# Editing an antibody against ribosomal protein bS6

The starting design is an antibody Fv that sits across the beta strands of small ribosomal subunit protein bS6 from Dictyoglomus turgidum. Every structure and outcome here comes from a computer prediction, with nothing measured at the bench.

Target: MRKYEIMCLISPELSEEDFKTLYEGIQQDIQNLGGEVQNVDVWGKRTLAYPVKKFTEGYYVVMNFLFPQTQLPEFERRLKLREKLLRYMITLLEKEE

Starting design: VH: EVQLVESGGGLVQPGGSLRLSCAASGFTSRYPIMNWVRQAPGKGLEWVGQIQFMFDDYTTHYAESVKGRFTISRDDSKNSLYLQMNSLKTEDTAVYYCARLDLSPKYVPLYWGQGTTVTVSS VL: DIVMTQTPLSLSVTPGQPASISCKSSQSLVSSLGVNRLNWVLQKPGQSPQRLIYEASKRDSGVPDRFSGSGSGTDFTLKISRVEAEDVGVYYCMQSLDSWTFGQGTKLEIK

Co-folded model of the target and the binder:
């Protein structure tokens, strides 16, 4: 199990409720693939530095989670199927021991 | 303790080049938006340019007065920000500050370095 | 470009007295999310700049409550309820809606 962080940009077309449903679905995917969500930072709707798929704003959420590295390809496959997830970036976080 | 330290300032002739660095230390945020701001002797603050973090493709923006001559870059593995200055003019003489915004859900703090001095003189 | 205009350009204030600085922008500083992207920045003599106020009226961490910001759209004000000796310096308004643009600065001195 490795520690990861994901930043998500989600379509501003969603209501606050549908935004929550989407990122909770991502949390469920993490859990179903053998991971554990450690923290969820909901940034809310924000203006973008440049348009993404014609949107000038979007919802941001950042999650920190433990995850089996071997499952990353399947996790990313599921993320790419989410039409309203406009962009994501997964970063490996390593602690100095 | 967080710290921003600019370096690379000095004396250069008009038409010359100089590269400034800003080293960041002690920061825990992974979402910094980095800026360069300058101040000519006895003058006010002037924004030079900005570079976004990786999620936003490191997109850069520049003040019109420096566009085409200055290039902002960053190296996240070294926690460093750079300003490449080409075709320098006497009006580029200033103290150059790096300024850091740590993007976060509630409070976005703004940090400043102590500045480095660039003098463009023949 | 958004132009920022400050008045006055200098102030001389007796300690304990109030001070007020005006800032006007050439266009509205309200973002698509309804937030005023107006900041107040202080540069004390011989020091780097430091932000005092963001989003027109919110104080940065550690900023005394004698500093207050107000205004919306194109017209903004910074007030110091009781000026202290440590408040000496140059005050800038700065828009952060589209790039950054600073006002000319207001020099505050103690009389």
């Amino acid at each position: 199990m490795r520690k990861y962080e994901i930043m998500c940009l989600i379509s501003p077309e969603l209501s606050e409720e549908d935004f929550k449903t989407l990122y909770e679905g991502i949390q469920q995917d993490i859990q179903n693939l053998g991971g554990e969500v450690q923290n969820v930072d909901v940034w809310g709707k924000r203006t973008l530095a440049y348009p993404v798929k014609k949107f000038t704003e979007g919802y941001y959420v950042v999650m920190n989670f433990l995850f089996p590295q071997t499952q990353l390809p399947e996790f990313e496959r599921r993320l790419k199927l989410r039409e309203k997830l406009l962009r994501y970036m997964i970063t490996l976080l390593e602690k100095e021991e | 303790e967080v710290q921003l330290v600019e370096s690379g300032g000095g004396l250069v002739q008009p038409g010359g080049s100089l590269r400034l660095s800003c080293a960041a230390s002690g920061f825990t945020s992974r979402y910094p938006i980095m800026n360069w701001v300058r101040q000519a002797p006895g003058k006010g603050l002037e924004w030079v340019g900005q570079i976004q973090f990786m999620f936003d493709d490191y997109t850069t923006h520049y003040a019109e007065s420096v566009k085409g001559r200055f290039t902002i870059s960053r190296d996240d593995s070294k926690n460093s920000l750079y300003l490449q200055m080409n075709s320098l003019k006497t009006e580029d003489t200033a103290v150059y500050y790096c300024a850091r915004l740590d993007l976060s859900p509630k409070y976005v703090p703004l940090y400043w370095g102590q500045g480095t001095t660039v003098t463009v003189s023949s | 470009d958004i132009v920022m205009t400050q008045t006055p350009l200098s102030l001389s204030v007796t300690p304990g007295q109030p001070a007020s600085i005006s800032c006007k922008s050439s266009q509205s500083l309200v973002s698509s999310l309804g937030v005023n992207r107006l900041n107040w920045v202080l540069q004390k003599p011989g020091q780097s700049p430091q932000r005092l106020i963001y989003e027109a009226s919110k104080r940065d961490s550690g900023v005394p409550d004698r500093f207050s910001g107000s205004g919306s759209g194109t017209d903004f004000t910074l007030k110091i309820s009781r000026v202290e000796a440590e408040d000496v310096g140059v005050y800038y308004c700065m828009q952060s809606l589209d790039s950054w643009t600073f006002g000319q600065g207001t020099k505050l001195e103690i009389k």

Antibody residues are marked VH or VL and numbered sequentially along each chain. Unmarked residues belong to the target.

In CDR-H1, VH R30 and VH Y31 both engage E5. CDR-H2 lays VH F55 on a largely hydrophobic patch around M7, L9 and M89, while CDR-H3 meets W43 and R46. VL L33 rests against K45 and R46. Each mutant is ranked against the baseline, the best design so far.

## S to M at VH position 104

VH S104 makes a backbone hydrogen bond to R46, so does its side chain matter? Methionine is predicted to be harmless, and the baseline stays. The bond persists, as backbone bonds can when side chains change, and VL S31 adds a hydrogen bond to T47.

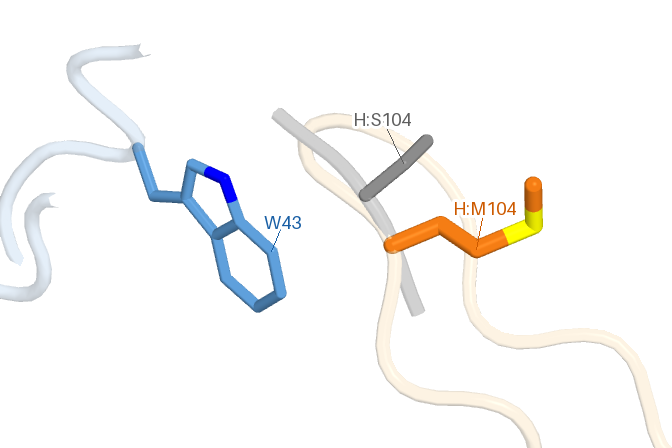
S to M at VH position 104 near W43, with the old side chain gray, the new one orange and the target's residues blue. Only one of the repeated predictions is pictured each time, with dashes for its possible hydrogen bonds; the discussion ignores those that don't recur across predictions.

## D to F at VH position 56

What happens when phenylalanine replaces VH D56, which only grazes Y50, Y60 and R87? Computed binding goes up sharply, and this mutant becomes the baseline. VH F56 packs against Y50 and Y60 and makes a backbone hydrogen bond to Y50. Two tyrosine rings probably suit an aromatic neighbor better than a small, charged one.

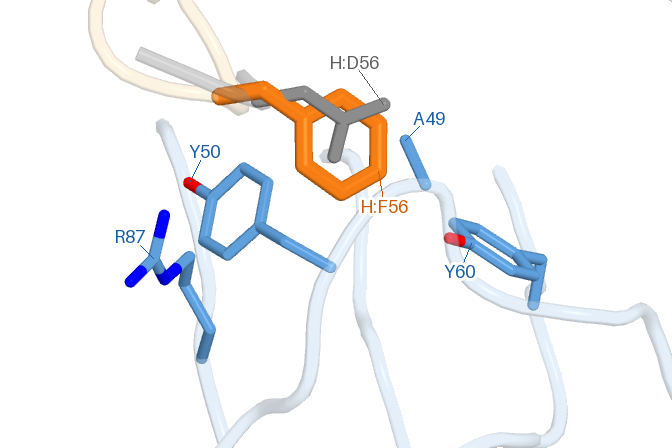
D to F at VH position 56, with A49, Y50, Y60 and R87.

## D to Q at VH position 57

Can neutral glutamine stand in for VH D57, which forms a salt bridge with R87? The edit is predicted to be very damaging and is dropped. The mutant cannot be placed reliably on the target, so no contacts are available to explain why.

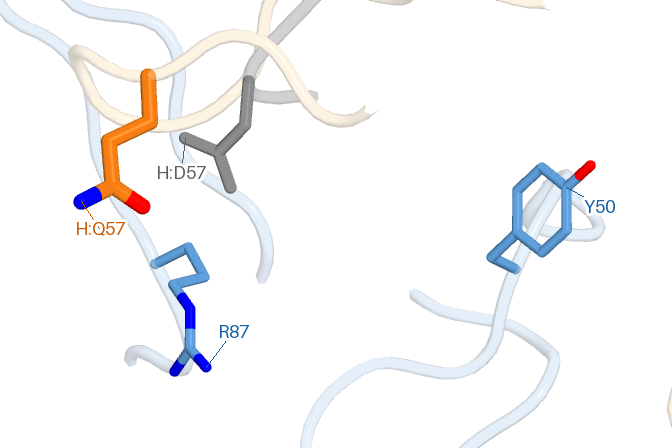
D to Q at VH position 57, beside Y50 and R87.

## P to S at VH position 105

VH P105 leans on W43 and makes a backbone hydrogen bond to R46. How does serine compare? It is predicted to improve binding and joins the baseline.

VH S105 keeps both contacts and adds a hydrogen bond to D41, a plausible source of the gain, since hydroxyls pair well with carboxylates. Other contacts shift too: VH Y31 packs against E5, VH H61 meets Y50, and VH F56 reaches L48 while losing its hydrogen bond to Y50.

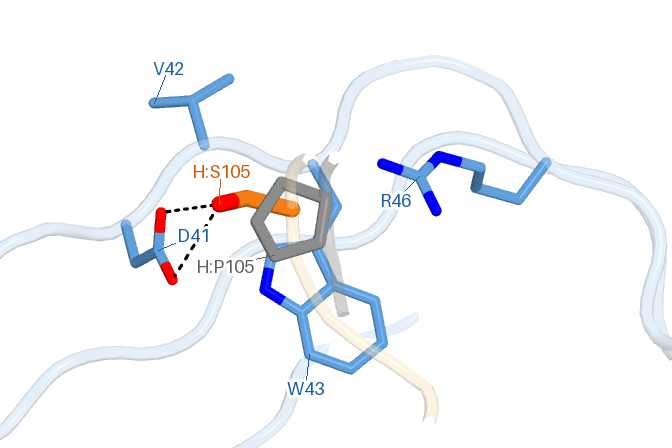
P to S at VH position 105, with D41, V42, W43 and R46.

## R to Y at VH position 30 and F to Q at VH position 56

VH R30 pairs with E5 and touches L93, while VH F56 now contacts L48, T56 and Y60. What if they become tyrosine and glutamine? Computed binding falls steeply, and neither edit is kept.

VH Y30 lies against T91 and L93 without the salt bridge. VH Q56 touches Y50 and hydrogen-bonds to its backbone but leaves Y60. The lost charge pair, the lost aromatic packing or both could be responsible.

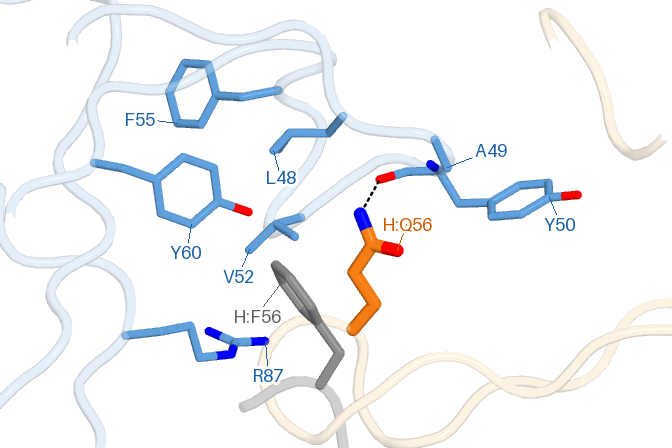
F to Q at VH position 56, among target residues including L48, Y50 and Y60.

## L to H at VL position 33

VL L33 lies along K45, R46, T47 and E57. Does histidine suit this polar stretch? It is predicted to be tolerated, leaving the baseline as it is. VL H33 keeps the packing and hydrogen-bonds to T47 and E57, perhaps only replacing bonds those groups would make with water.

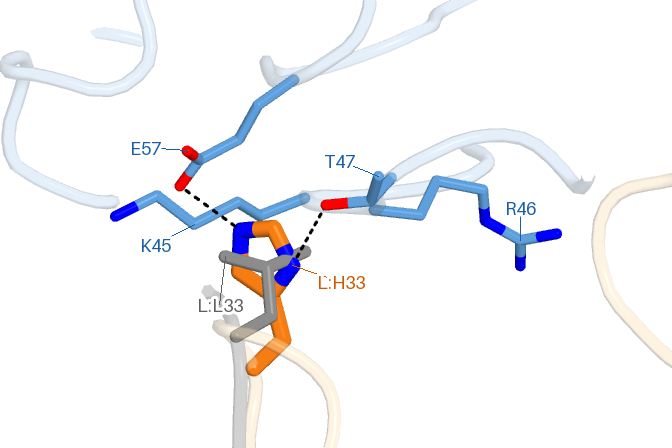
L to H at VL position 33, with K45, R46, T47 and E57.

## D to K at VH position 57

What does reversing the charge do to VH D57, the partner of R87? Computed binding hardly moves, and aspartate stays. VH K57 puts a positive charge near positive R87, so the salt bridge appears dispensable. The contacts do not explain why glutamine fares so much worse.

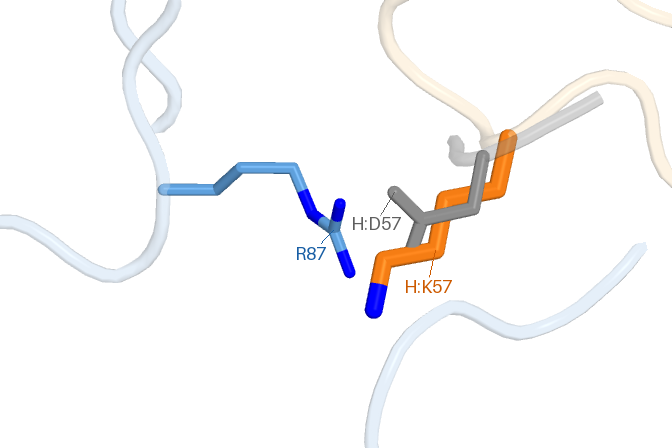
D to K at VH position 57, next to R87.

## D to W at VH position 57 and S to I at VH position 105

VH D57 pairs with R87, and VH S105 contacts D41, W43 and R46. Can these sites take tryptophan and isoleucine? Together the edits are predicted to impair binding severely, and both are discarded. No dependable binding arrangement emerges, and the loss cannot be assigned to either edit.

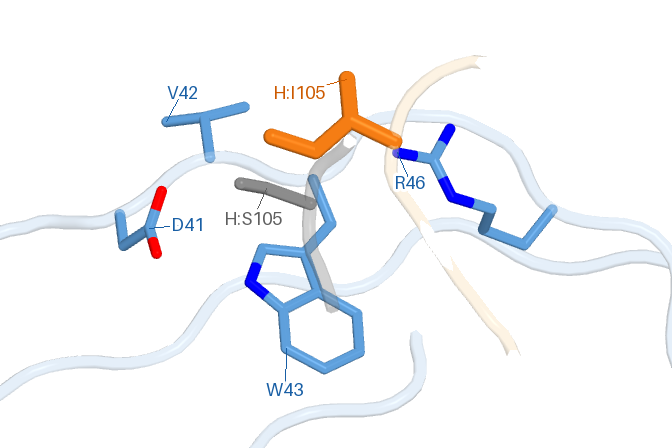
S to I at VH position 105, near D41, V42, W43 and R46.

## F to V at VH position 55

How does valine fare in place of VH F55, which spans M7, L9, R87, Y88 and M89? It is predicted to be harmful, so phenylalanine remains. VH V55 holds most contacts, including the backbone hydrogen bond to R87, but misses L9. Although VH F56 picks up that residue, the smaller valine probably fills the patch less completely.

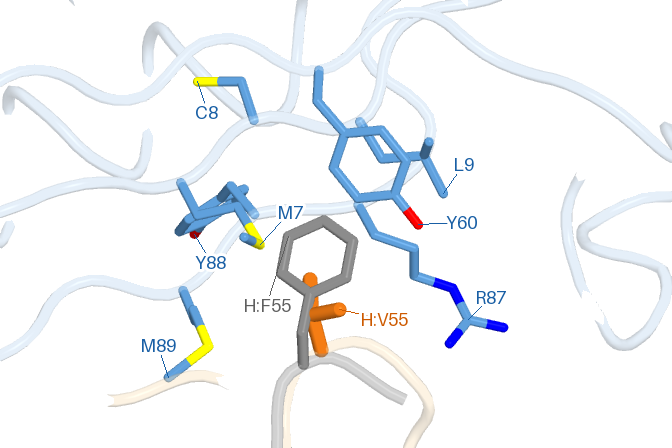
F to V at VH position 55, with M7, C8, L9, Y60, R87, Y88 and M89.

## S to R at VH position 104

Does arginine make a difference at VH S104, with its backbone hydrogen bond to R46? Predicted binding is about level, and the baseline is unchanged. VH R104 makes that bond and nothing more. As with methionine, the side chain seems to contribute little.

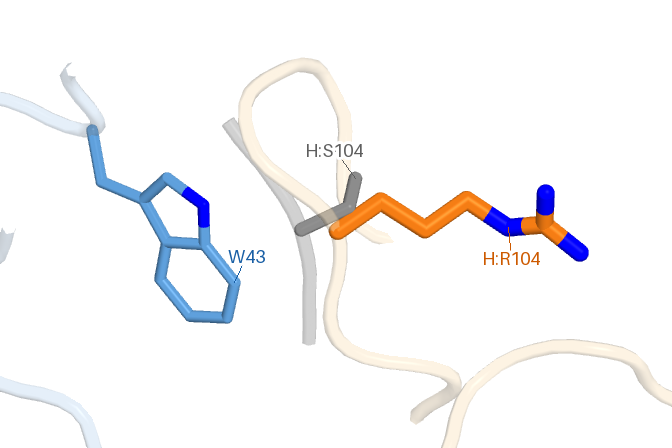
S to R at VH position 104, near W43.

## Q to V at VH position 52 and M to F at VH position 54

VH Q52 brushes L48 and Y50, and VH M54 rests on M89. What do valine and phenylalanine bring? Computed binding goes down, and the pair is set aside. VH V52 has no lasting target contact, VH F54 still meets M89, and VH H61 loses Y50. Thinner contact around Y50 may matter, though neither edit is tested alone.

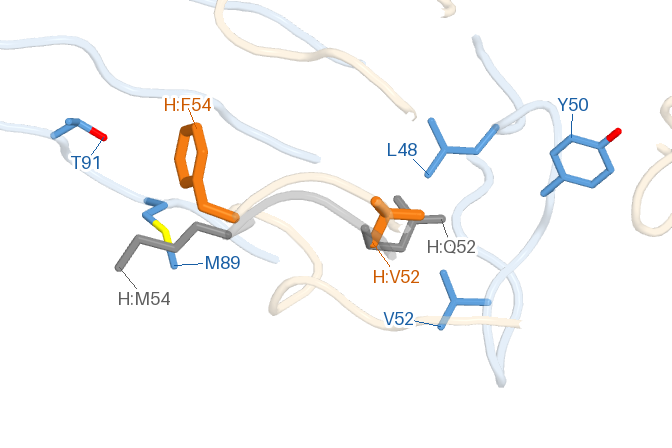
Q to V at VH position 52 and M to F at VH position 54, with L48, Y50, V52, M89 and T91.

## S to M at VH position 105

VH S105 hydrogen-bonds to D41 alongside its contacts with W43 and R46. Will methionine serve here? It is predicted to impair binding, so serine stays. VH M105 retains W43 and R46 but merely presses against D41, and a nonpolar group is probably a poor partner for that carboxylate.

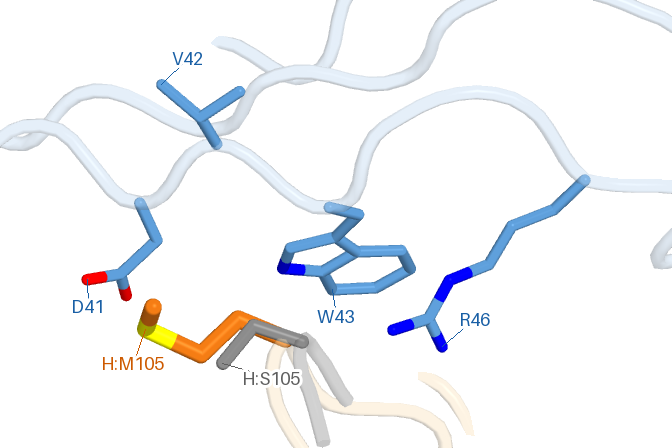
S to M at VH position 105, beside D41, V42, W43 and R46.

## Y to R at VH position 31 and M to K at VH position 54

VH Y31 hydrogen-bonds to E5 and touches M7, W43 and V62, while VH M54 contacts M89. What if both become positively charged? The combination is predicted to be advantageous and becomes the baseline.

VH R31 forms a salt bridge with E5 and still packs against M7 and W43. VH K54 stays on M89, while VH S104 loses its bond to R46. Long basic side chains can pack through their carbon stems, so the gain may come from adding a charge pair while keeping most packing. Each edit's share is unknown.

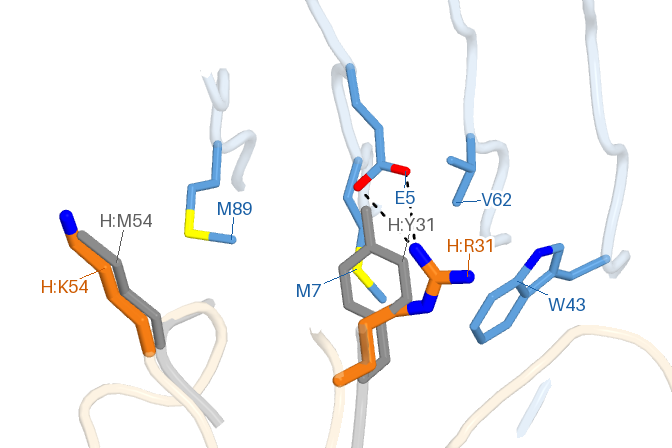
Y to R at VH position 31 and M to K at VH position 54, with E5, M7, W43, V62 and M89.

## F to L at VH position 53 and F to N at VH position 55

VH F53 touches M7, and VH F55 covers the patch around it. Can leucine and asparagine replace the two rings? The pair is predicted to be highly damaging and is not kept.

VH L53 loses steady contact, and VH N55 retains only M89 and the backbone bond to R87. The salt bridge from VH R30 to E5 also disappears. Uncovering the hydrophobic patch is a likely cause.

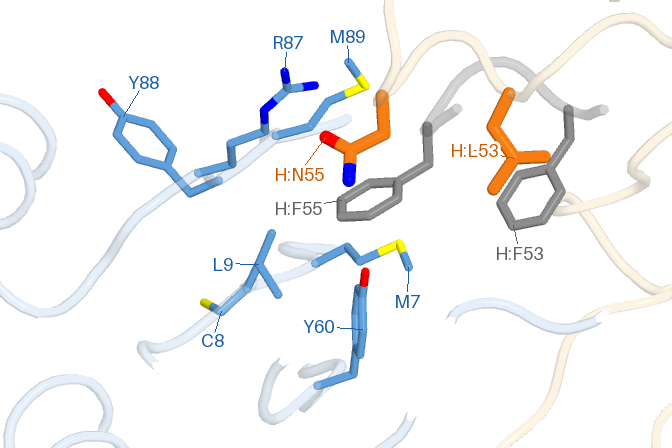
F to L at VH position 53 and F to N at VH position 55, with target residues including M7, L9, R87, Y88 and M89.

## S to W at VH position 105

What about tryptophan where VH S105 meets D41, W43 and R46? Computed binding drops a long way, and the baseline holds. VH W105 keeps the W43 and R46 contacts but makes no bond to D41. The loss exceeds methionine's, suggesting that bulk also carries a cost.

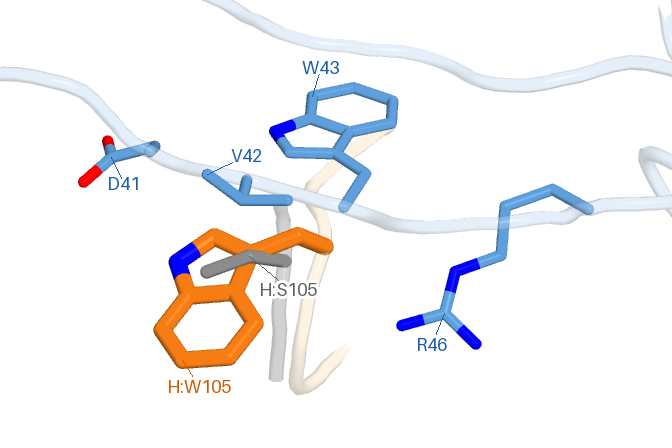
S to W at VH position 105, with D41, V42, W43 and R46.

## T to Y at VH position 59

VH T59 has no consistent contact with the target. Does tyrosine change the picture? The edit is predicted to be neutral and is not adopted. VH Y59 reaches the target's V52, a contact that may be too peripheral to count.

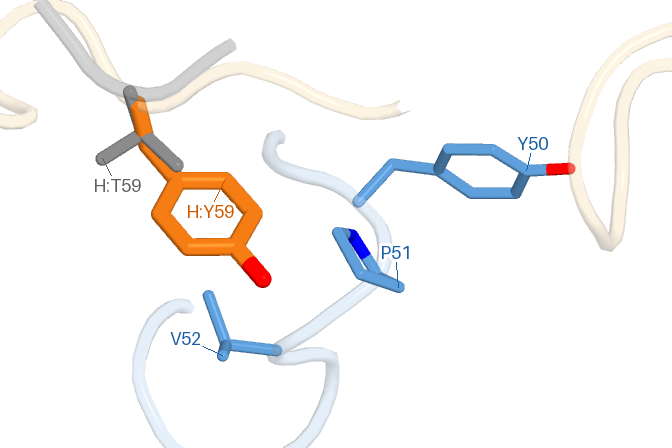
T to Y at VH position 59, near Y50, P51 and V52.

## L to D at VH position 103

How does aspartate do in place of VH L103, which sits against W43? It is predicted to be harmful, and leucine is retained. VH D103 still touches W43 and gains a salt bridge with R46, while VH S104 regains its backbone bond. These gains may not repay the cost of stripping water from a charge beside the tryptophan ring.

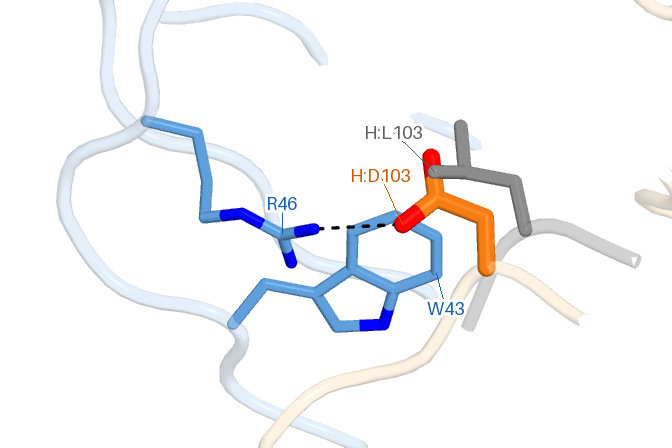
L to D at VH position 103, beside W43 and R46.

## The final design

The top-ranked variant is predicted to bind far better than the start, with a confidently modelled interface. Its edits are all in VH: Y to R at position 31, M to K at position 54, D to F at position 56 and P to S at position 105.

Final design: VH: EVQLVESGGGLVQPGGSLRLSCAASGFTSRRPIMNWVRQAPGKGLEWVGQIQFKFFDYTTHYAESVKGRFTISRDDSKNSLYLQMNSLKTEDTAVYYCARLDLSSKYVPLYWGQGTTVTVSS VL: DIVMTQTPLSLSVTPGQPASISCKSSQSLVSSLGVNRLNWVLQKPGQSPQRLIYEASKRDSGVPDRFSGSGSGTDFTLKISRVEAEDVGVYYCMQSLDSWTFGQGTKLEIK

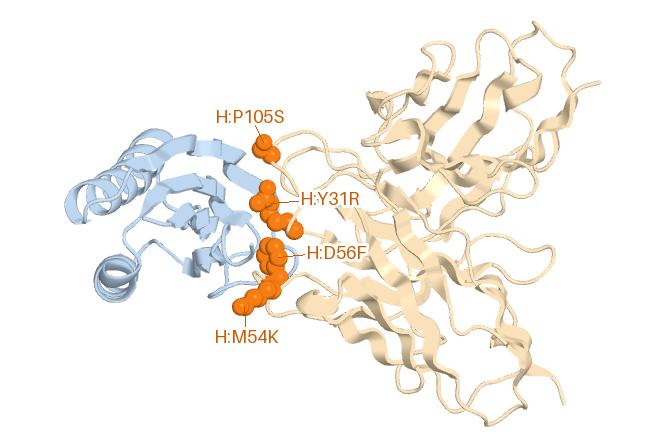
The final complex, with the target pale blue, the binder pale orange and side chains that differ from the start as orange spheres.

## What bS6 wants from a binder

The predictions favor aromatic packing from CDR-H2: VH F55 over M7, L9 and M89, and VH F56 against Y50 and Y60. In CDR-H3, they favor hydrophobic VH L103 on W43 and a small hydrogen-bond donor at VH position 105, facing D41. Arginines at VH positions 30 and 31 appear to suit E5, though the evidence for them, as for VH F53 and VH K54, comes only from paired edits.

VH positions 59 and 104 and VL position 33 accept the substitutions tried without benefit. VH position 57 takes aspartate or lysine, yet glutamine fares badly.

The predictions argue against shrinking VH F55, putting a large nonpolar side chain at VH position 105, or trading VH L103 for an acid, even one that gains a salt bridge.